# Reading an antibody interface on an endonuclease domain

The surface covered by this antibody Fv lies on an endonuclease domain-containing protein from unclassified Hyphomicrobiales. It spans a helix, nearby strands and several loops, mixing aromatic and aliphatic side chains with glutamates and arginines. All structures and binding outcomes here come from computation, and none has been measured in a laboratory.

Target sequence: MLRFARQQRANAVNAETLIWREVRNRRCLGAKFQRQVPLGNFIVDFICFERRLIVEIDGPSHQSDAAARSDAGRDAWLEQEGFRVLRLPNDLVIGSPPLAVARIRSALGG

Starting antibody: VH: EVKLVESGGGLVKPGGSLKLSCAASGFTISSYSMSWVRQTADKRLEWVASILAGGITFYSGSVKGRFTISRDIARNILYLQMSSLRSEDTAMYYCARSRYLSVRLEHWGQGTLVTVSS VL: DVVVTQTPLSLPVSLGDQASISCRSSEVKPEYNGKIFLEWYLQKPGQSPKLLIYKASNRFPGVPDRFSGSGSGTDFTLKISRVEAEDLGVYYCFDDRGTTFKFGGGTKLEIK

This is the structural model for those sequences.
């Protein structure tokens, strides 16, 4: 049964790959995104420096409250530097890639 | 005390190469964005290149493809490798420290002079 | 390509005068989360440049309150309410567009 599910559709493509296909090479409103960018102790999934937009794919986290508190502190600091952080649930990206892209386009001002 | 000391400037012929160094003390360069800015004899300033704390680099259009910004984190040194040098590259080259994600040039070194002349 | 123009190129003043320096960008400065990334630097004779103003209007720590920055769109202004001898030098604006960065041509503040 599981082999047929794998054979009948693409194997699970992580949500990062789905978003990258849509934003690479300025495909999304001309914005240049880079992926997996180190920012000190954090790695952001996608960042557009010229538009000051970060896109994060939030998967289920089993991490401690320290991980959640660290995210809030980082987001406040990034906002002071003019960055917006758009968080996309992993299930949204996998289940409806067009809706995920529409949210990115809206964050870019489109 | 934040301190930036540039070195490696000198006289070089057109088409030549030169590597500038910026020795940093009082902070860890991997925790900050670092930049090179140059000043020509007419006092105009031009941003040359930046390396963000995470290692992402940006270059001005005037040097892209000819200059490479890099760093040695263990030695706490910022570099500018310059090649295919031209007379318009003649300038005082400053090293500067910026905030983590932005090019806000908060601390500057004293500069090192590069002269490109036949 | 963005062009950043400063006026005047030279600004002769008497000590105690008010001074006003203009910076114009050839393209509208974008707002990022309500913030505009334009800086002002001063280079005193024989020194490296030093940061005065960031985010268009914020004084860097240690900068006297006689310095103020303002502006939006394409037009930005640095004002000095009462010029002192230590304020003499060349002023530069700095247009930050996230991945490209341009200095203005400079304005020399000097004694009449």
């Amino acid at each position: 049964m599981l082999r047929f599910a794998r054979q009948q559709r693409a194997n699970a493509v992580n949500a990062e790959t789905l978003i990258w296909r849509e934003v690479r090479n300025r495909r999304c409103l001309g914005a240049k995104f880079q992926r997996q960018v180190p920012l000190g102790n954090f790695i952001v999934d996608f960042i557009c420096f010229e538009r000051r937009l970060i896109v994060e794919i939030d998967g289920p986290s089993h991490q401690s409250d320290a991980a959640a508190r660290s995210d809030a502190g980082r987001d406040a600091w990034l906002e002071q530097e003019g960055f917006r952080v758009l968080r996309l649930p992993n299930d949204l990206v996998i289940g409806s890639p067009p809706l995920a892209v529409a949210r990115i386009r809206s964050a870019l001002g489109g | 005390e934040v301190k930036l000391v540039e070195s490696g400037g000198g006289l070089v012929k057109p088409g030549g190469s030169l590597k500038l160094s910026c020795a940093a003390s009082g902070f860890t360069i991997s925790s900050y964005s670092m930049s090179w800015v140059r000043q020509t004899a007419d006092k105009r300033l031009e941003w040359v290149a930046s390396i963000l704390a995470g290692g992402i680099t940006f270059y001005s259009g005037s040097v892209k493809g000819r200059f490479t910004i890099s760093r040695d984190i263990a030695r706490n040194i910022l570099y500018l490798q310059m090649s295919s040098l031209r007379s318009e590259d003649t300038a005082m080259y400053y090293c500067a420290r910026s905030r983590y994600l932005s090019v806000r040039l908060e601390h500057w070194g004293q500069g090192t002079l590069v002269t490109v002349s036949s | 390509d963005v062009v950043v123009t400063q006026t005047p190129l030279s600004l002769p003043v008497s000590l105690g005068d008010q001074a006003s320096i203009s910076c114009r960008s050839s393209e509208v400065k974008p707002e990022y989360n309500g913030k505009i990334f334009l800086e002002w630097y001063l280079q005193k004779p024989g020194q490296s440049p030093k940061l005065l103003i960031y985010k268009a209007s914020n004084r860097f720590p240690g900068v006297p309150d006689r310095f103020s920055g303002s502006g939006s769109g394409t037009d930005f202004t640095l004002k000095i309410s009462r010029v002192e001898a230590e304020d003499l030098g060349v002023y530069y604006c700095f247009d930050d567009r996230g991945t490209t960065f341009k200095f203005g041509g400079g304005t020399k503040l000097e004694i009449k």

Antibody residues are marked HC (heavy chain) or LC (light chain), and unmarked residues belong to the target. Numbering runs sequentially along each chain, without an antibody numbering scheme. Each variant is built on, and compared with, the baseline, meaning the best design so far.

## 1. LC T99R

Q: LC T99, in CDR-L3, rests against target F49. What does LC T99R do?

A: It gives a better predicted binder and becomes the baseline. The arginine lies against K32 and E50 and hydrogen-bonds to Q34, although LC K35 loses its bond to the E79 backbone. The longer side chain probably helps by reaching polar surface that threonine cannot.

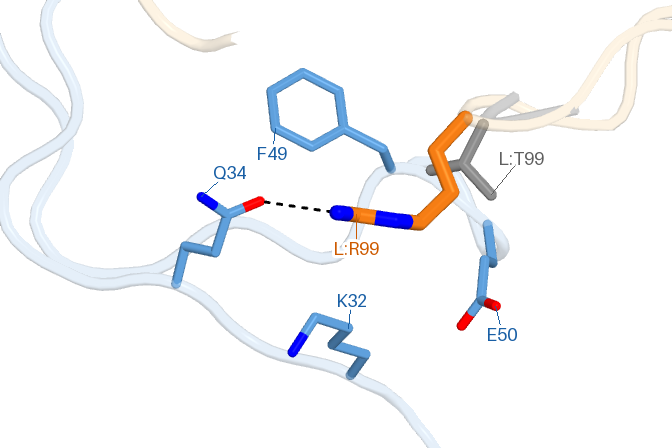
LC T99R near target K32, Q34, F49 and E50, with the old side chain gray, the new one orange and target residues blue. In every panel, a dashed line is a polar contact in that particular model; the discussion ignores those that don't recur across predictions.

## 2. HC I56T + LC F37L

Q: HC I56 in CDR-H2 contacts target V37 and F49, while LC F37 in CDR-L1 covers R52, E81 and G82. How does HC I56T + LC F37L fare?

A: This is a poorer predicted binder. The threonine keeps only F49, the leucine keeps only R52, and HC S102 loses its hydrogen bond to E81. Both smaller side chains cover less surface, so either could be responsible.

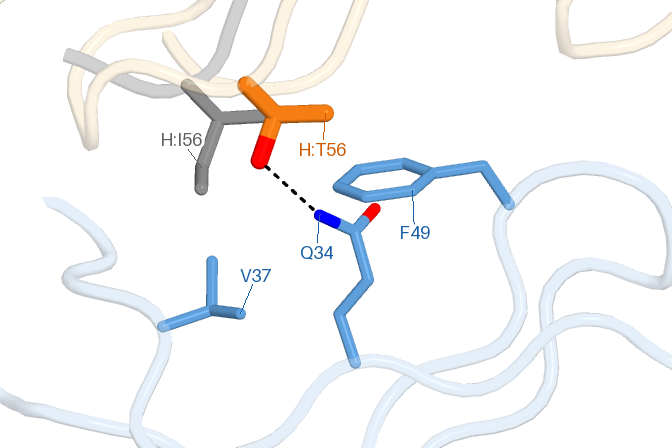
HC I56T beside target Q34, V37 and F49.

## 3. HC F58Y + LC D96N

Q: HC F58 in CDR-H2 leans on target F49, and LC D96 in CDR-L3 forms a salt bridge with R52. What follows from HC F58Y + LC D96N?

A: The variant is a far poorer predicted binder, with no reliable placement on the target. Asparagine resembles aspartate but lacks the charge to pair with R52. That is a plausible cause, though the added tyrosine hydroxyl may also interfere.

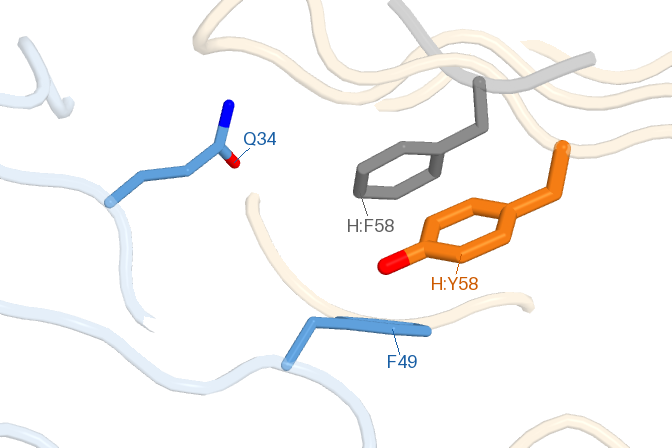
HC F58Y with target Q34 and F49.

## 4. LC K35N + LC R99Y

Q: LC K35 in CDR-L1 only grazes target E79 and G82, while LC R99 contacts K32 and E50 and bonds to Q34. What about LC K35N + LC R99Y?

A: A far poorer predicted binder results. The asparagine finds no lasting contact, and the tyrosine sits against F49 and E50 without the Q34 bond. Removing positive charges near target glutamates may contribute, but the mutations cannot be judged separately.

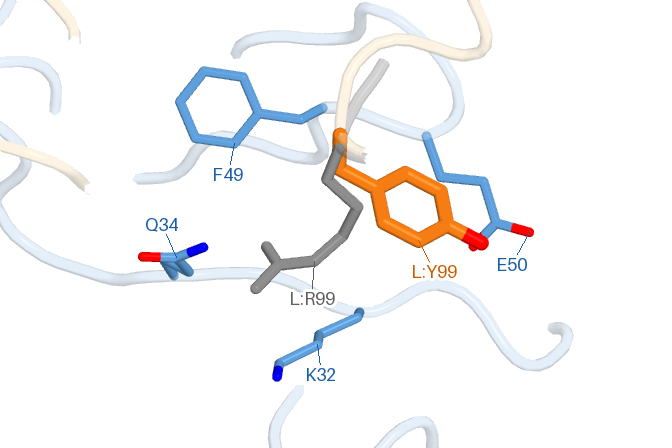
LC R99Y among target K32, Q34, F49 and E50.

## 5. HC S102N

Q: HC S102, in CDR-H3, hydrogen-bonds to target E81. Does HC S102N change the prediction?

A: Predicted binding is about the same, and the baseline stays. The amide bonds to R52 and to both the side chain and backbone of E81, while LC Y32 gains contact with E50. Extra hydrogen bonds need not add strength, perhaps because polar groups must give up water to form them.

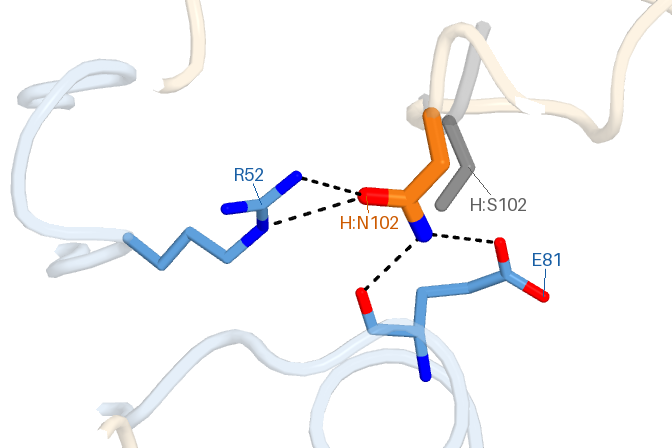
HC S102N next to target R52 and E81.

## 6. HC Y100F + LC G98F

Q: HC Y100 in CDR-H3 lies against target W77, and LC G98 in CDR-L3 just brushes F49, E50 and R52. Where does HC Y100F + LC G98F lead?

A: It leads to a poorer predicted binder. HC F100 touches L39, G40, W77 and E81, and LC F98 touches F49 and E50. However, HC L101 loses W77, and LC R99 loses K32 and its Q34 bond. The new rings may gain their contacts by displacing their neighbours.

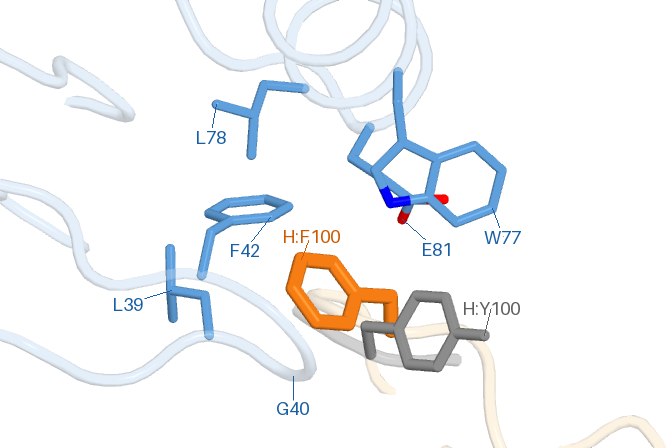
HC Y100F amid target L39, G40, F42, W77, L78 and E81.

## 7. HC S102K

Q: HC S102 still makes its hydrogen bond to target E81. What happens with HC S102K?

A: The variant is level with the baseline as a predicted binder and is not kept. The lysine lies against E81 but brings its positive charge close to R52. Attraction to the glutamate and repulsion from the arginine may roughly cancel.

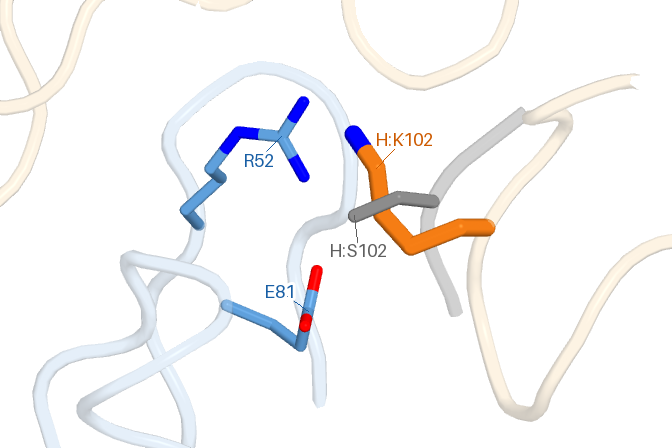
HC S102K with target R52 and E81.

## 8. HC R99T + LC R97K

Q: HC R99 in CDR-H3 forms a salt bridge with target E81, and LC R97 in CDR-L3 has marginal contact with E50. How does HC R99T + LC R97K compare?

A: It is a much poorer predicted binder. The threonine hardly reaches E81, the lysine holds no contact, and LC R99 loses its Q34 bond. The missing salt bridge is an obvious suspect, but the light-chain mutation may matter too.

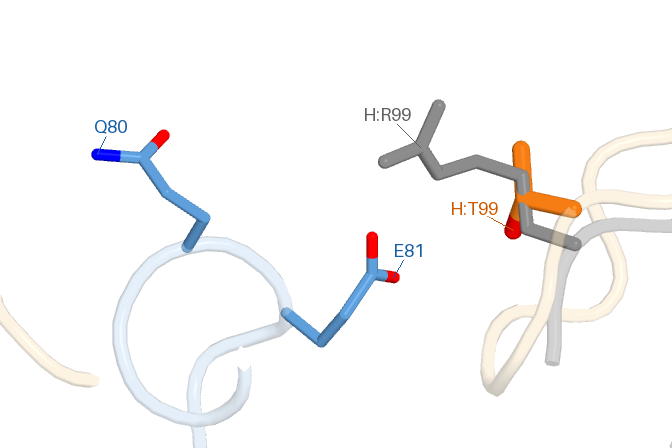
HC R99T near target Q80 and E81.

## 9. HC F58M + LC Y32F

Q: HC F58 meets target F49, while LC Y32 in CDR-L1 lies along R51 and R52. What comes of HC F58M + LC Y32F?

A: This pair makes a far poorer predicted binder, and its position on the target is uncertain. Methionine gives up a ring beside F49, and phenylalanine lacks the hydroxyl of a tyrosine that bonds to the E50 backbone in the starting design. Either loss could explain the drop.

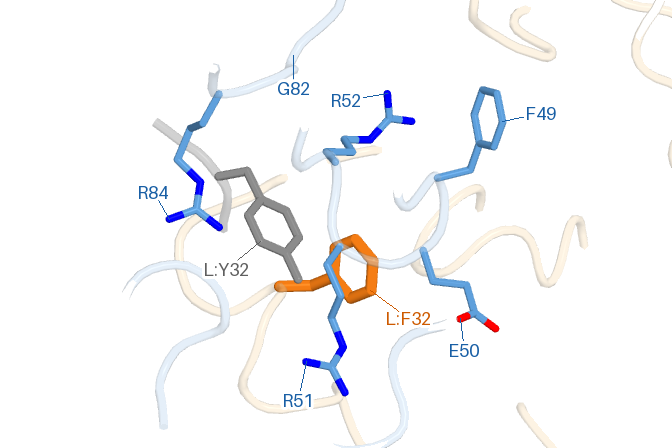
LC Y32F, with the variant laid onto the earlier design's pose, near target F49, E50, R51, R52, G82 and R84.

## 10. HC I56A + LC Y32L

Q: HC I56 touches target V37 and F49, and LC Y32 touches R51 and R52. What is the effect of HC I56A + LC Y32L?

A: The result is a far poorer predicted binder with no dependable binding mode. Alanine probably leaves the hydrophobic patch underfilled, and leucine offers the arginines no aromatic face. Their separate costs are unknown.

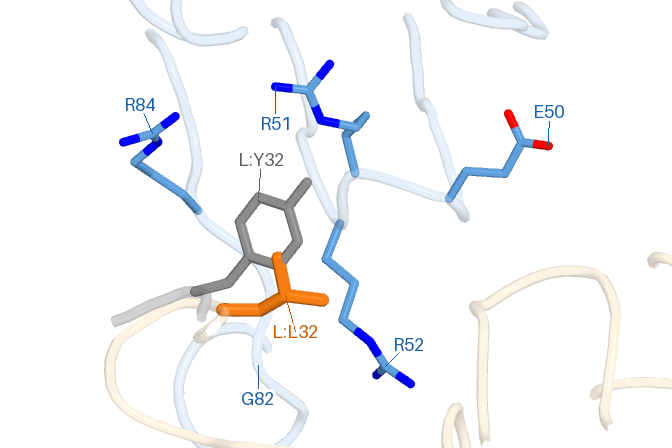
LC Y32L with target E50, R51, R52, G82 and R84.

## 11. LC F37Y + LC K55L

Q: LC F37 covers target R52, E81 and G82, and LC K55 in CDR-L2 hydrogen-bonds to the Q80 backbone. What does LC F37Y + LC K55L do?

A: Predicted binding is essentially unchanged, so the baseline stands. The tyrosine keeps only R52, and the leucine makes no steady contact. HC S102 loses E81, LC Y32 loses R52, and HC L101 loses W77 but gains a backbone bond to E81. The LC K55 bond appears dispensable, at least in this pairing.

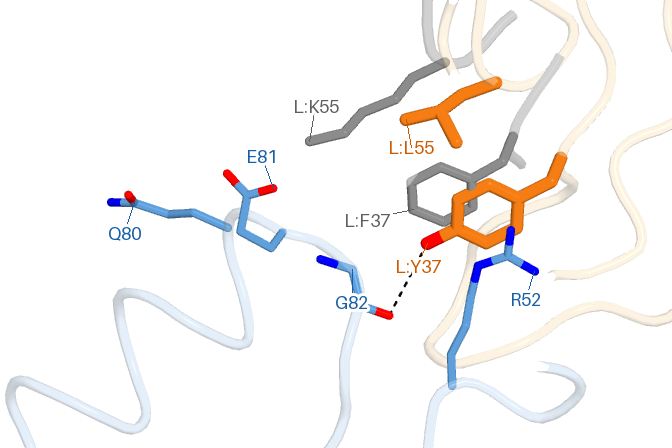
LC F37Y and LC K55L around target R52, Q80, E81 and G82.

## 12. LC R97L

Q: LC R97 does little more than brush target E50. How does LC R97L fare?

A: It is a far poorer predicted binder, and no convincing complex emerges. So faint a contact does not explain the result. The arginine may instead support the shape of CDR-L3 or provide useful charge near E50.

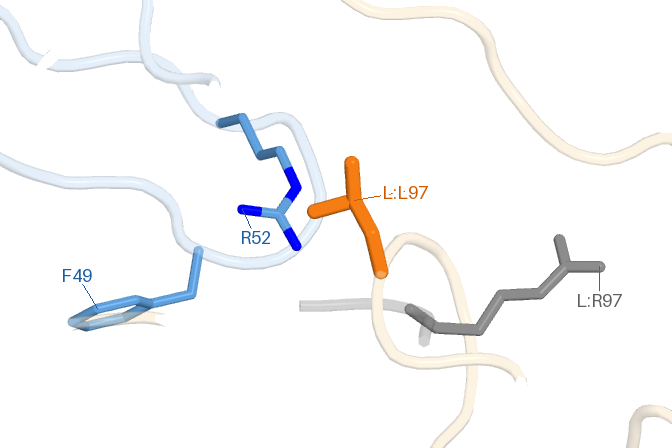
LC R97L, with the variant laid onto the earlier design's pose, near target F49 and R52.

## 13. LC F37W + LC G98W

Q: LC F37 sits against target R52, E81 and G82, and LC G98 skims F49, E50 and R52. What happens with LC F37W + LC G98W?

A: A much poorer predicted binder results, one that cannot be placed with confidence. Both tryptophans add bulk near R52, so crowding is plausible, though which one matters more is unresolved.

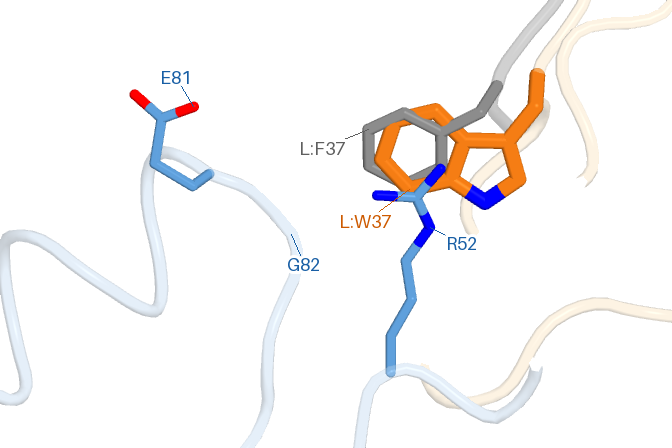
LC F37W beside target R52, E81 and G82.

## 14. LC G98A

Q: LC G98 is only lightly in touch with target F49, E50 and R52. What does the single methyl group of LC G98A do?

A: It makes a far poorer predicted binder, without a trustworthy pose. Here the cost belongs to this position alone. Glycine may permit a backbone turn or a close approach that even alanine hinders.

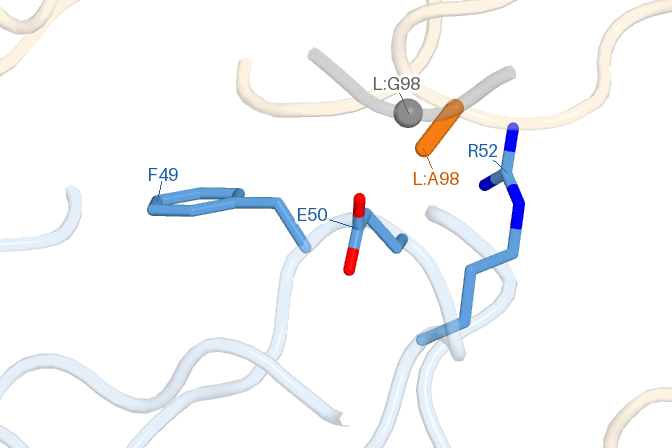
LC G98A near target F49, E50 and R52.

## 15. HC L52I + HC S102N

Q: HC L52 in CDR-H2 contacts target F49, and HC S102 bonds to E81. How does HC L52I + HC S102N compare?

A: This variant is a better predicted binder, and both mutations enter the baseline. The isoleucine stays on F49, and the asparagine bonds to R52 and E81. LC K35 regains the E79 backbone, while LC R99 loses K32 and Q34. Since HC S102N alone is neutral, the gain probably involves the fit of isoleucine, by itself or with the asparagine.

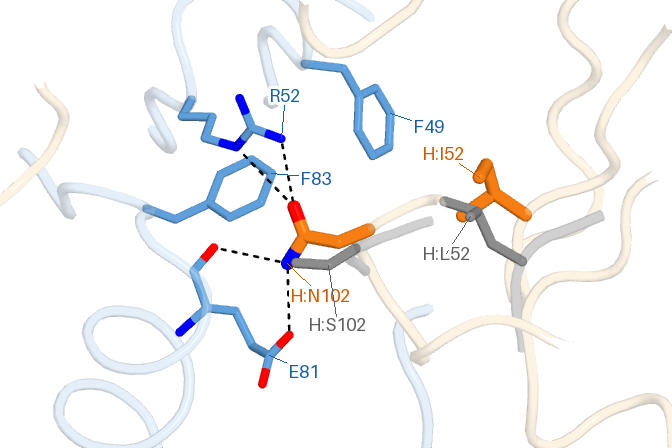
HC S102N and HC L52I with target F49, R52, E81 and F83.

## 16. HC S33G + HC Y100I

Q: HC S33 in CDR-H1 has no lasting target contact. HC Y100 now touches target L39, G40 and W77 and bonds to the G40 backbone. What follows from HC S33G + HC Y100I?

A: The pair yields a better predicted binder and becomes the baseline. The glycine makes no contact, and the isoleucine keeps L39 and W77. HC G54 gains a backbone-to-backbone hydrogen bond with P38, and HC L101 reaches F49. Smaller side chains may let the loops settle closer, though neither mutation can take sole credit.

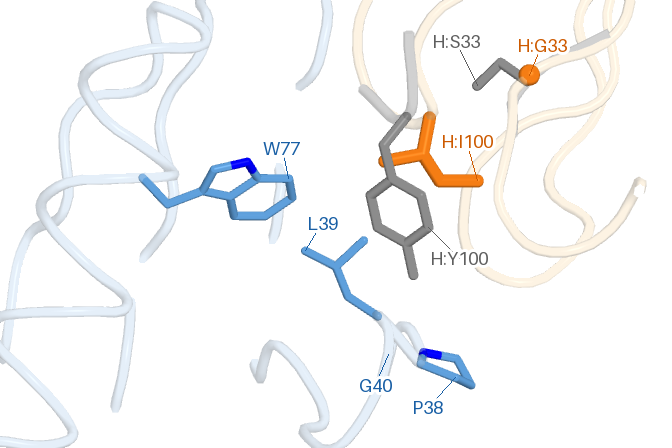
HC Y100I and HC S33G near target P38, L39, G40 and W77.

## 17. LC G98A

Q: In the current baseline, LC G98 still skims target F49, E50 and R52. What does LC G98A do in this setting?

A: It is a poorer predicted binder, though the drop is smaller than before. The alanine only grazes E50 and R52. The heavy-chain mutations may cushion the loss, but the loop still appears to prefer glycine.

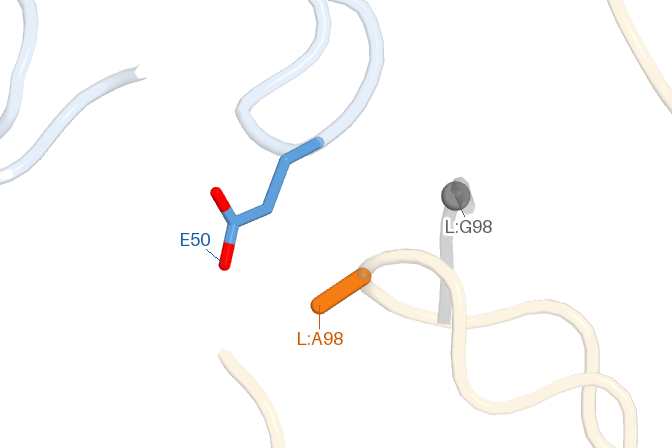
LC G98A near target E50, with the old binder laid onto the new pose.

## 18. LC Y32L

Q: LC Y32 lies along target R51 and R52 and hydrogen-bonds to the E50 backbone. How does LC Y32L fare alone?

A: It gives a poorer predicted binder. The leucine touches R51, L53, R84, A107 and L108, and its backbone bonds to R84. LC E31 gains a salt bridge with R52, and LC N33 bonds to the G82 backbone. CDR-L1 seems to shift, and its new contacts apparently fail to replace the tyrosine's hold on E50 and R52.

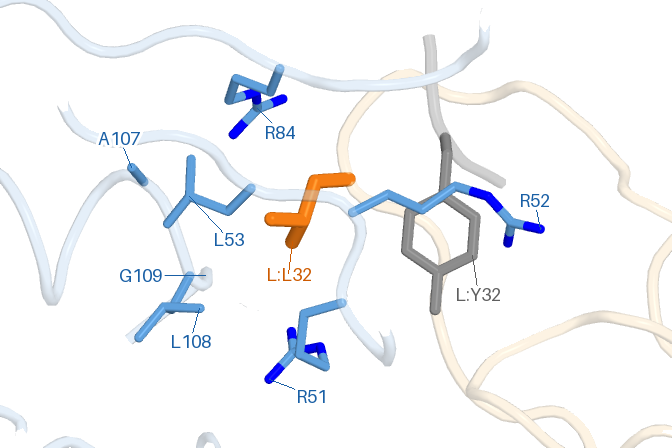
LC Y32L among target R51, R52, L53, R84, A107, L108 and G109.

## What this target wants from a binder

The best design is variant 16, which carries HC S33G + HC L52I + HC Y100I + HC S102N + LC T99R. It is a far better predicted binder than the starting antibody, and its interface is modelled with confidence.

Final antibody: VH: EVKLVESGGGLVKPGGSLKLSCAASGFTISSYGMSWVRQTADKRLEWVASIIAGGITFYSGSVKGRFTISRDIARNILYLQMSSLRSEDTAMYYCARSRILNVRLEHWGQGTLVTVSS VL: DVVVTQTPLSLPVSLGDQASISCRSSEVKPEYNGKIFLEWYLQKPGQSPKLLIYKASNRFPGVPDRFSGSGSGTDFTLKISRVEAEDLGVYYCFDDRGRTFKFGGGTKLEIK

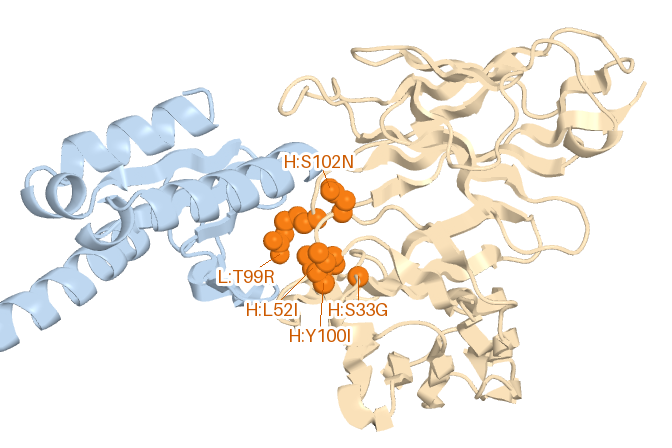
The whole final complex, with the target pale blue, the binder pale orange and the side chains that differ from the start as orange spheres.

The predictions favor hydrophobic cover for target F49, supplied by HC I52, HC I56, HC F58 and HC L101. Aliphatic side chains at HC I100 and HC L101 suit L39 and W77, and the backbone of HC G54 meets P38.

The polar side favors complementary charges, with HC R99 at E81 and LC D96 at R52. HC N102 links those target residues, although its position also tolerates serine and lysine. Aromatic rings at LC Y32 and LC F37 lie against R52, and the tyrosine also bonds to the E50 backbone. Arginine is favored at LC 99 beside E50, despite its closeness to target R26 in the final model.

The predictions argue most directly against alanine at LC G98 and leucine at LC R97 or LC Y32, each tested alone. Paired mutations also caution against shrinking HC I56, replacing HC F58, removing either salt bridge or adding bulk near R52. Above all, they favor leaving LC R97 and LC G98 intact, however little those residues touch the target.